Side-chain replacements in a minibinder against a Corynebacterium META domain-containing protein

Target sequence: MGTRRFRGASAVGLLAVSALGLSACGTDEAPLGSTQWQVTSVFDASNRPHQLAESLQGRSFLVFGEDSFTGASGCISLSGDLQWNEDASEMSIGEVHSEEFGDARCVPGDEDVADRLSSVLRDGTLHVSRPSDTSLRLQRVDPDSPQWQATGSVEFISGA

Starting binder sequence: DEFDEIERLEDEIERELDDPDSGFAEFRVQAAFYRERNRLLRDAARRASRRSRAYREHYRARAREALRDVREFRRYVREARRAQ

The two are predicted to dock like this:
Amino acid sequence: MGTRRFRGASAVGLLAVSALGLSACGTDEAPLGSTQWQVTSVFDASNRPHQLAESLQGRSFLVFGEDSFTGASGCISLSGDLQWNEDASEMSIGEVHSEEFGDARCVPGDEDVADRLSSVLRDGTLHVSRPSDTSLRLQRVDPDSPQWQATGSVEFISGA
Amino acid sequence: DEFDEIERLEDEIERELDDPDSGFAEFRVQAAFYRERNRLLRDAARRASRRSRAYREHYRARAREALRDVREFRRYVREARRAQ
């Protein structure tokens, strides 16, 4: 008579489900799936590189769907429409909508990151690259700029 | 490591652009951008090693990508010098 069963009210199984996002290969509705992409860096069009301050890491994320994206920078929600090209190597974004939550959870820097994200994403075509399974980079495509010239970009991590 | 190789390439690029000919001014601006970006990336990678394995793997992958970027930029610099 030895029994121990317990509903593991523990959330441990949830991470395993997230790690099995590969089984979504049966439903490839969006090229990046439903992954929550946490922002690590934003290099805006001012040509000044900006790494997110340590205190801001983990506060910003985006999810890229089939025809739209959503996310947040702390207290600022972000959203917009997007279009993928044929091989999903590029996405095109028009307007980026932002709106402050009615919550007083903002910290210094949340608005600045939201503004920088918007400046890179809005009205642009972005080249999609995956440096690794858990890394994503979006870089603005500017056909009028020389190929050697850097453009605005955003970098992300997943599973952190 | 990738960051050491990046620095070597950046030094080489700066030497290749060390020509008083004003035709390379825009290349020098871009080279300075890469140097600052990669300096920040190296700093972030050092801090990230204390954060988690996922962050370490992320910045390792980013470093490899940054190395490819600098190698490609150097190719454009060399092409421009050849056309001079």

All structures, and the effects of all sequence changes, are computed predictions rather than measurements.

1. Q: With the starting design as the baseline, give a verdict on F73S: tighter, looser, or the same predicted binding? A: Looser. F73, in binder helix 3, rests against target W148. Serine is too small and polar to stand in for an aromatic ring, which probably explains the loss, although the mutant cannot be placed reliably on the target. F73 stays.

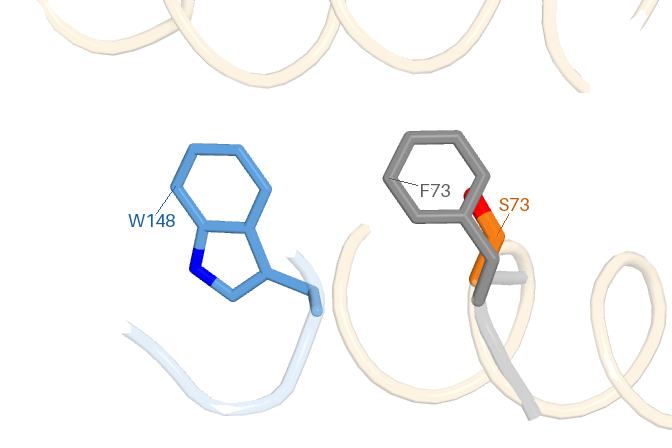
F73S near target W148, with the mutant laid onto the earlier pose; the old side chain is gray, the new one orange and the target's residues blue. These views use one predicted model apiece and draw its polar contacts as dashes; a bond that most other predictions lack is treated as absent in the text.

2. Q: In predicted binding, is the L40Q and R47K mutant an improvement or a regression over the baseline? A: An improvement. In binder helix 2, L40 touches target P49. Glutamine keeps that contact, reaches target H50 and hydrogen-bonds to the backbone of H50 and Q51, which leucine's side chain cannot do. Binder R47 only grazes target Q51 and E54, and K47 has no lasting partner. Binder F33 and R37 lose some packing. The new hydrogen bonds are a plausible cause, but this mutant cannot separate the replacements. Both enter the baseline.

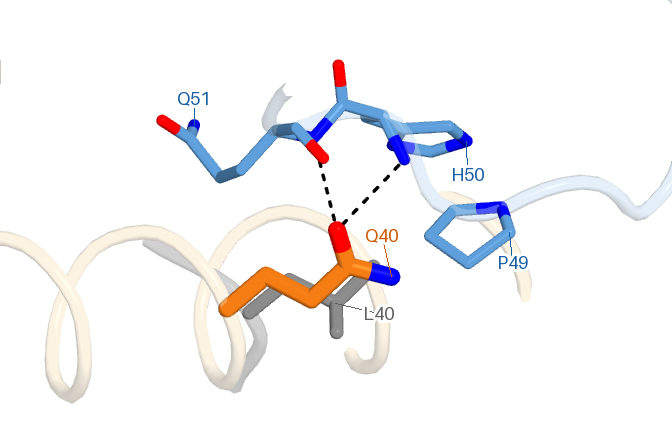
L40Q beside target P49, H50 and Q51.

3. Q: Does R62L disrupt the binder's modelled association with the target? A: No, it is predicted to promote association greatly. In binder helix 3, R62 forms a salt bridge with target E155 but sits near the positive charge of target R137. Leucine gives up the bridge, still packs against E155 and adds target P131. Relief from repulsion, together with nonpolar packing, seems to outweigh the lost ion pair. Elsewhere, binder F33 regains target A150, and binder Q40 loses its bond to target Q51. R62L is carried forward.

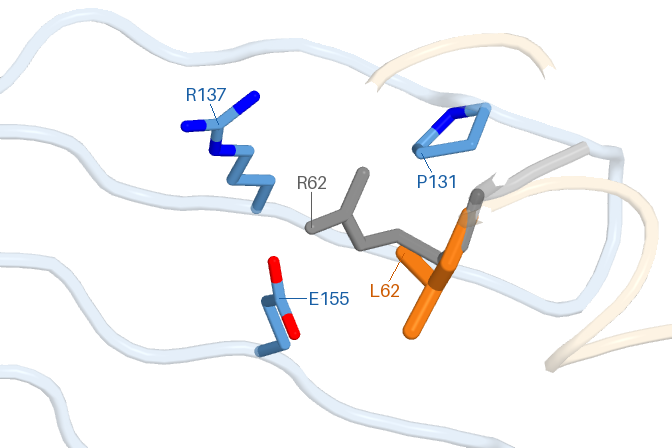
R62L with target P131, R137 and E155.

4. Q: Give a verdict on A61R with Y76P: tighter, looser, or the same predicted binding? A: Much looser. In binder helix 3, A61 lies against target P131, while Y76 hydrogen-bonds to target Q147 and packs with Q147 and W148. The mutant has no dependable placement, so its contacts are unknown. Arginine may crowd a small space, and proline removes the ring and may distort the helix; either could be responsible. Neither is kept.

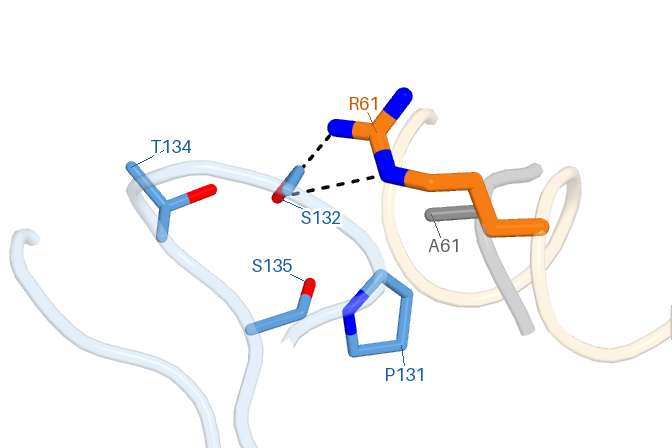
A61R near target P131, S132, T134 and S135.

5. Q: In computed binding, is E16L an improvement or a regression? A: Neither; it performs on par. This position in binder helix 1 makes no persistent contact with the target as glutamate or leucine, so the lost charge presumably matters little to the interface. The baseline keeps E16.

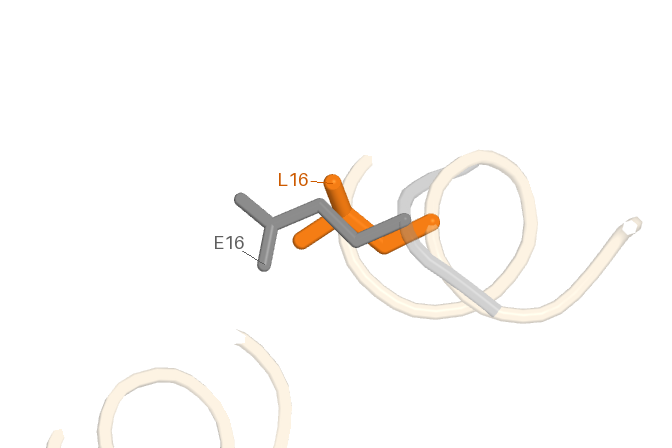
E16L, with no target residue close enough to draw.

6. Q: Is Y55S predicted to disrupt association with the target? A: Yes, it is. The ring of Y55, in binder helix 3, lies against target I157 and A160, whereas serine only brushes I157. This nonpolar patch appears to need a side chain large enough to cover it. Y55 stays.

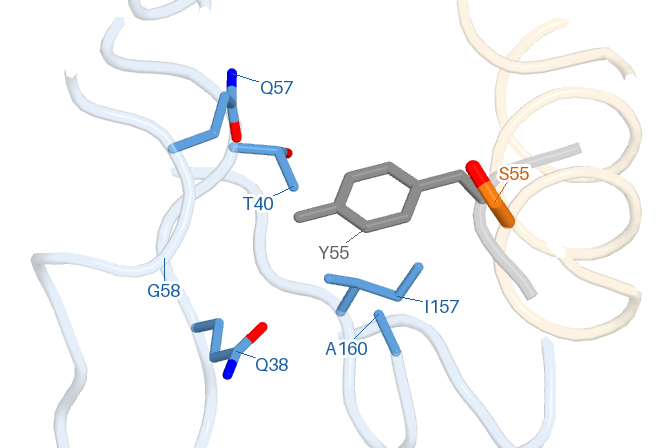
Y55S with nearby target residues, including I157 and A160.

7. Q: Give a verdict on D19A: tighter, looser, or the same modelled binding? A: The same. D19 sits in a binder loop, and neither it nor alanine holds a contact with the target, which probably accounts for the indifference. The baseline is unchanged.

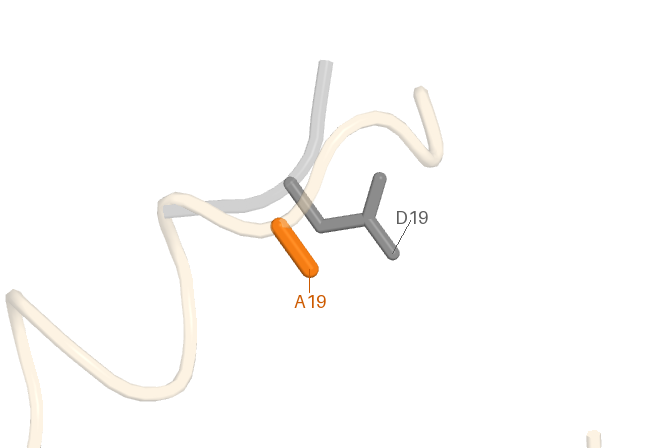
D19A, with no target residue near enough to show.

8. Q: In predicted binding, does L62M improve on the baseline or fall behind it? A: Neither; the two are about level. Methionine meets the same target residues from binder helix 3 as leucine does, P131 and E155. The site seems to accept either uncharged, hydrophobic side chain, consistent with arginine's charge having been a liability. L62 is retained.

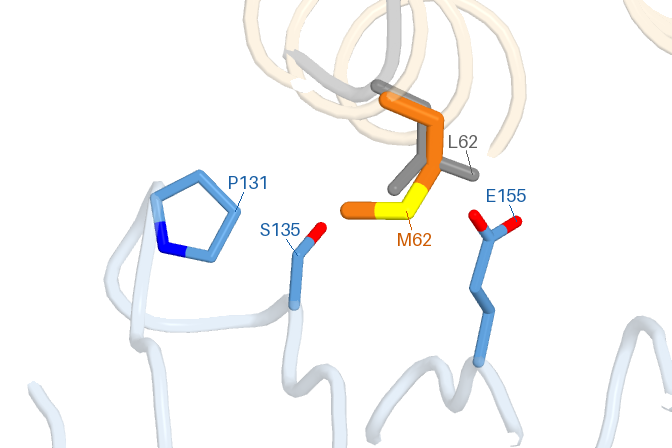
L62M with target P131, S135 and E155.

9. Q: Does K47L disrupt the computed association? A: No, it is essentially unaffected. K47, in binder helix 2, only skims target E54, and leucine finds no regular partner. Although lysine and glutamate carry opposite charges, so marginal a contact apparently contributes little. K47 remains.

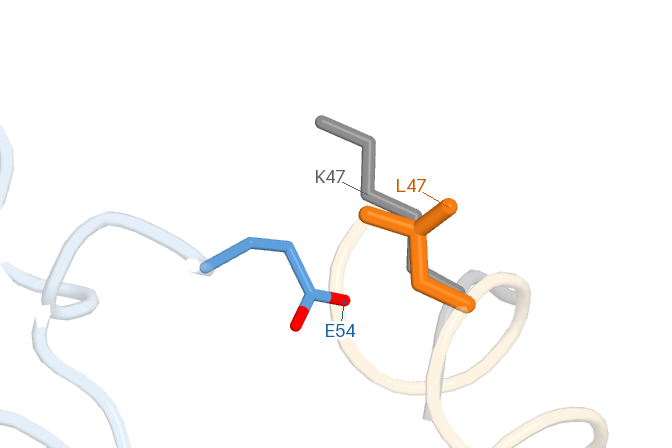
K47L near target E54.

10. Q: Give a verdict on A44L with A54M: tighter, looser, or the same predicted binding? A: Much looser. In binder helix 2, L44 touches target Q51 as alanine does. In helix 3, A54 lightly meets target I157, G159 and A160, while methionine settles against I157. Elsewhere, binder R37 and Q40 lose their packing with target H50, and binder Y59 loses a hydrogen bond to target Q51. Added bulk may hold the binder away from that loop, but neither replacement can be blamed individually. Both are dropped.

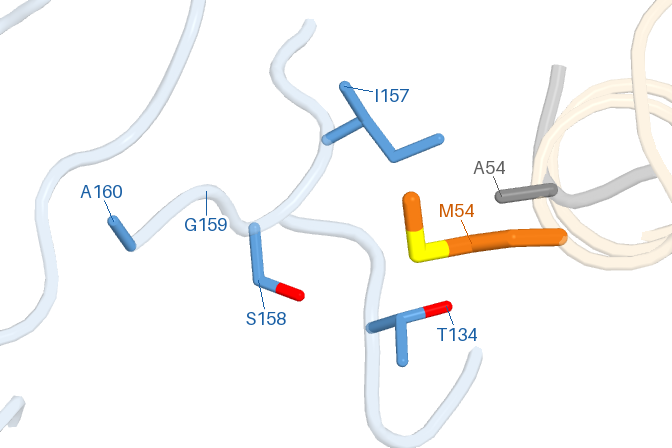
A54M with target T134, I157, S158, G159 and A160.

11. Q: In modelled binding, is F73E an improvement or a regression? A: A regression. Glutamate in binder helix 3 trades the ring's contact with target W148 for a salt bridge to target R5, and the binder shifts. Binder V29 now meets target W148 and binder H58 packs against target S135, but binder F27 leaves W148, and binder Q30 loses its packing with target Q149 and its bond to the A150 backbone. As with serine, a polar side chain seems a poor substitute for the ring. F73 stays.

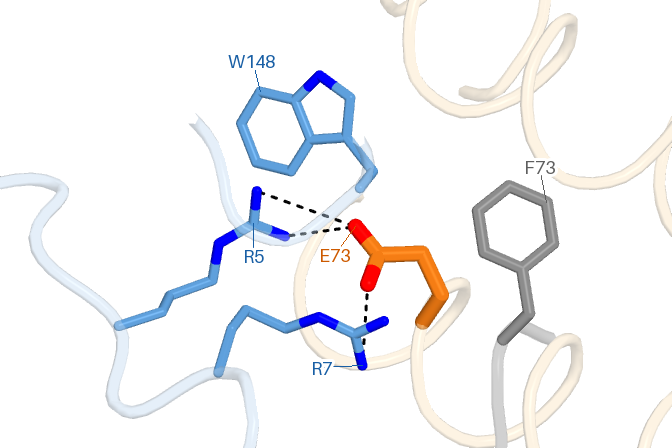
F73E with target R5, R7 and W148, the old binder laid onto the new pose.

12. Q: Is F27H expected to disrupt association? A: No, predicted association is about the same. From binder helix 2, phenylalanine and histidine both lean against target W148. A smaller, more polar ring apparently serves equally well here. The baseline keeps F27.

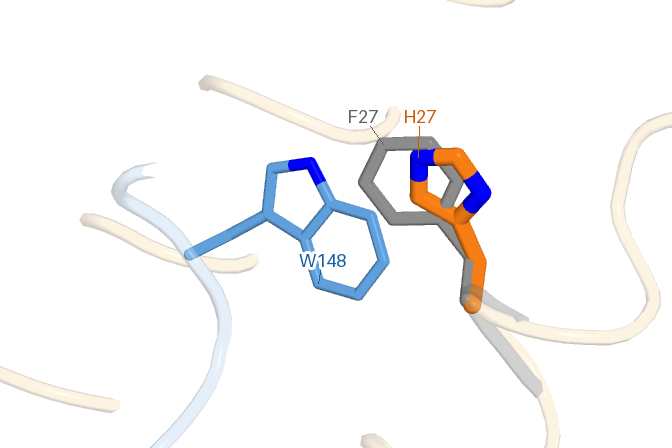
F27H beside target W148.

13. Q: Give a verdict on Q30F: tighter, looser, or the same computed binding? A: The same. Q30, in binder helix 2, lies along target W148, Q149 and A150 and hydrogen-bonds to the A150 backbone. Phenylalanine preserves the packing without the bond. Either that bond is worth little or the larger nonpolar surface compensates. Q30 is retained.

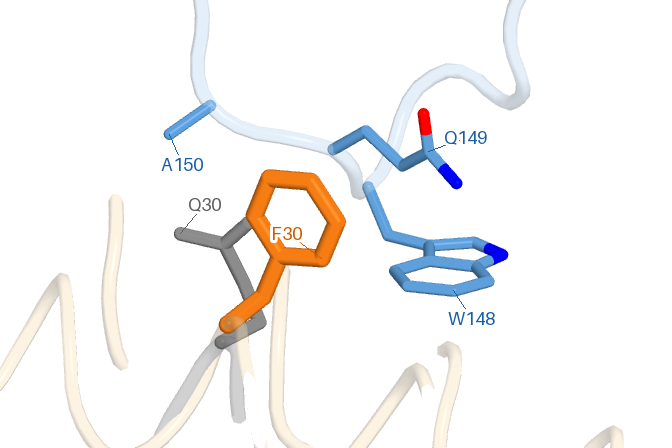
Q30F with target W148, Q149 and A150.

14. Q: In predicted binding, is H58F an improvement or a regression? A: A large regression. H58, in binder helix 3, hydrogen-bonds to T40 and S135 on the target's strands and packs against T40 and I157. Phenylalanine touches all of these and target F156, but forms neither bond. It probably covers the target's hydroxyl groups without offering them a partner, a cost that extra packing does not repay. H58 stays.

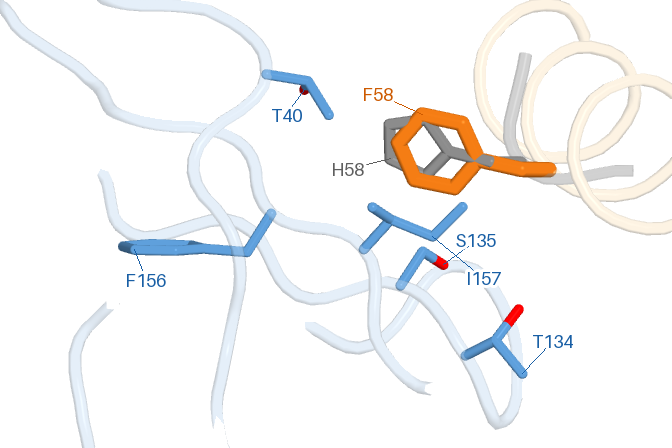
H58F with target T40, T134, S135, F156 and I157.

15. Q: Does F33V disrupt the modelled association? A: No, it is predicted to promote it. In binder helix 2, F33 contacts target H50 and A150, whereas valine meets target F43. Binder E65 also gains packing against target R137, while binder Q30 loses its packing against target A150. The compact hydrophobic side chain may let the helices seat more comfortably. F33V joins the baseline.

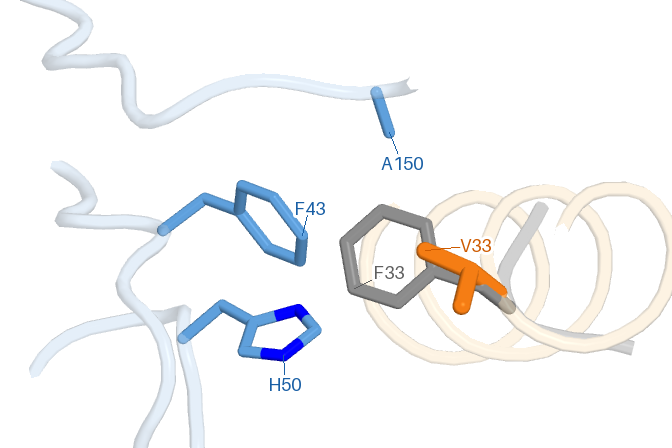
F33V with target F43, H50 and A150.

16. Q: Give a verdict on Q40L: tighter, looser, or the same predicted binding? A: Looser. Q40, in binder helix 2, rests against target H50 and hydrogen-bonds to its backbone; leucine touches only target P49. Binder R37 and E65 also lose packing with target H50 and R137, respectively. This reversal isolates position 40 and suggests that glutamine's amide contributes to the gain in mutant 2. Q40 stays.

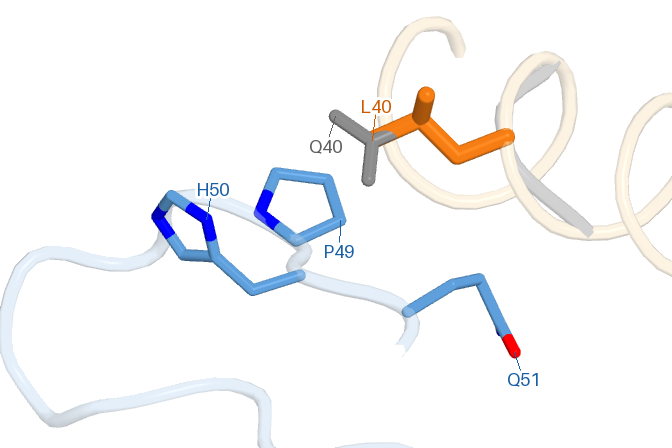
Q40L beside target P49, H50 and Q51.

17. Q: In computed binding, is F27Y an improvement or a regression? A: Neither; it performs on par. Tyrosine in binder helix 2 keeps the packing against target W148 and adds a hydrogen bond to it. That bond may do little more than replace one to water, and all the rings tried here fare alike. F27 remains.

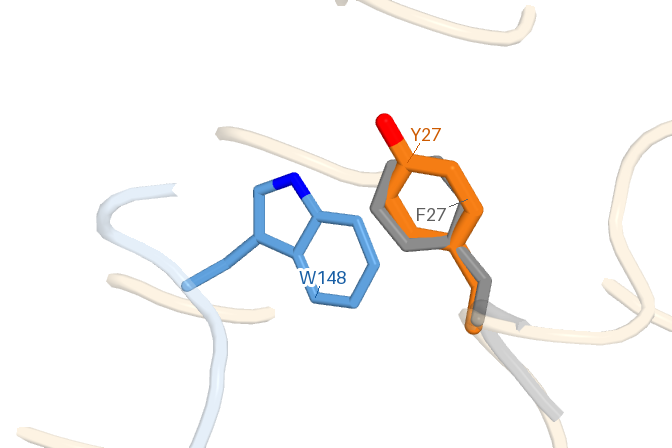
F27Y beside target W148.

18. Q: Are Q40L and L62R together predicted to disrupt association? A: Yes, severely. In binder helix 2, L40 touches target H50 but cannot bond to its backbone. In helix 3, R62 keeps leucine's packing partners and restores the salt bridge to target E155, but again brings positive charge near target R137. Among other changes, binder V33 exchanges target F43 for A150, binder R37 leaves target H50 and bonds to the T151 backbone, and binder H58 loses its bond to target T40. The drop exceeds that for Q40L alone, suggesting that arginine adds a penalty of its own. Neither replacement is kept.

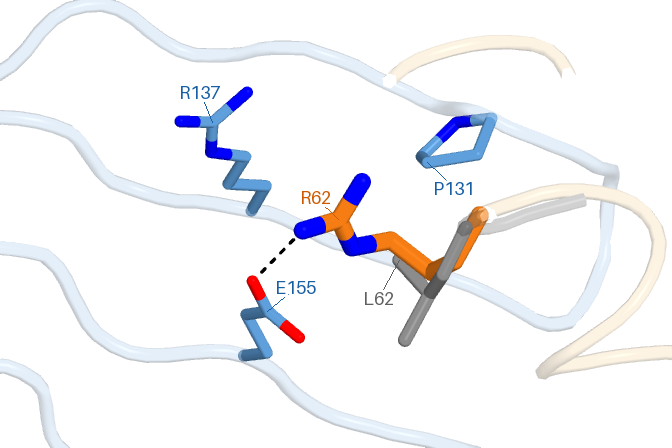
L62R with target P131, R137 and E155.

The best design is mutant 15, which carries F33V, L40Q, R47K and R62L. Its interface is confidently modelled, and it is predicted to bind far better than the starting design.

Final binder sequence: DEFDEIERLEDEIERELDDPDSGFAEFRVQAAVYRERNRQLRDAARKASRRSRAYREHYRALAREALRDVREFRRYVREARRAQ

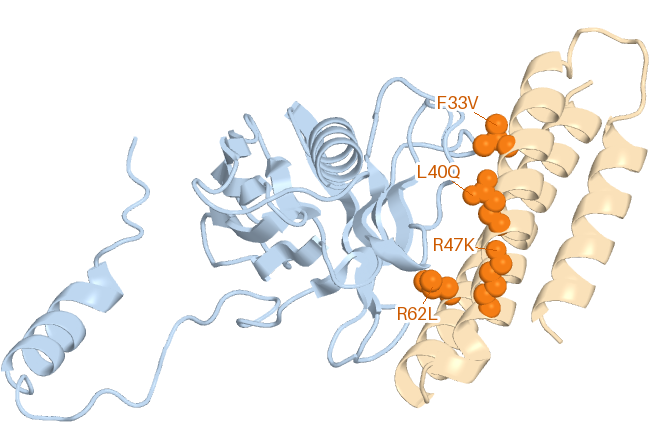
The final complex, with the target pale blue, the binder pale orange and side chains that differ from the start as orange spheres.

The predictions favor a binder that engages this target through helices 2 and 3. They prefer F73 against target W148, Y55 over target I157 and A160, a compact valine at 33 beside target F43, and leucine or methionine at 62 beside target P131. They also favor hydrogen bonds from binder H58 to target T40 and S135, and from binder Q40 to the backbone of target H50. Binder E65 and D69 pair with target R137, and binder Y76 meets target Q147 and W148, though none is tested alone. Binder position 27 accepts several rings, position 30 takes glutamine or phenylalanine, and positions 16, 19 and 47 appear to matter little.

On the binder, the predictions argue against positive charge at 62, serine or glutamate at 73, serine at 55, and purely nonpolar side chains at 40 or 58. They also disfavor enlarging A44 and A54 together, and combining arginine at 61 with proline at 76.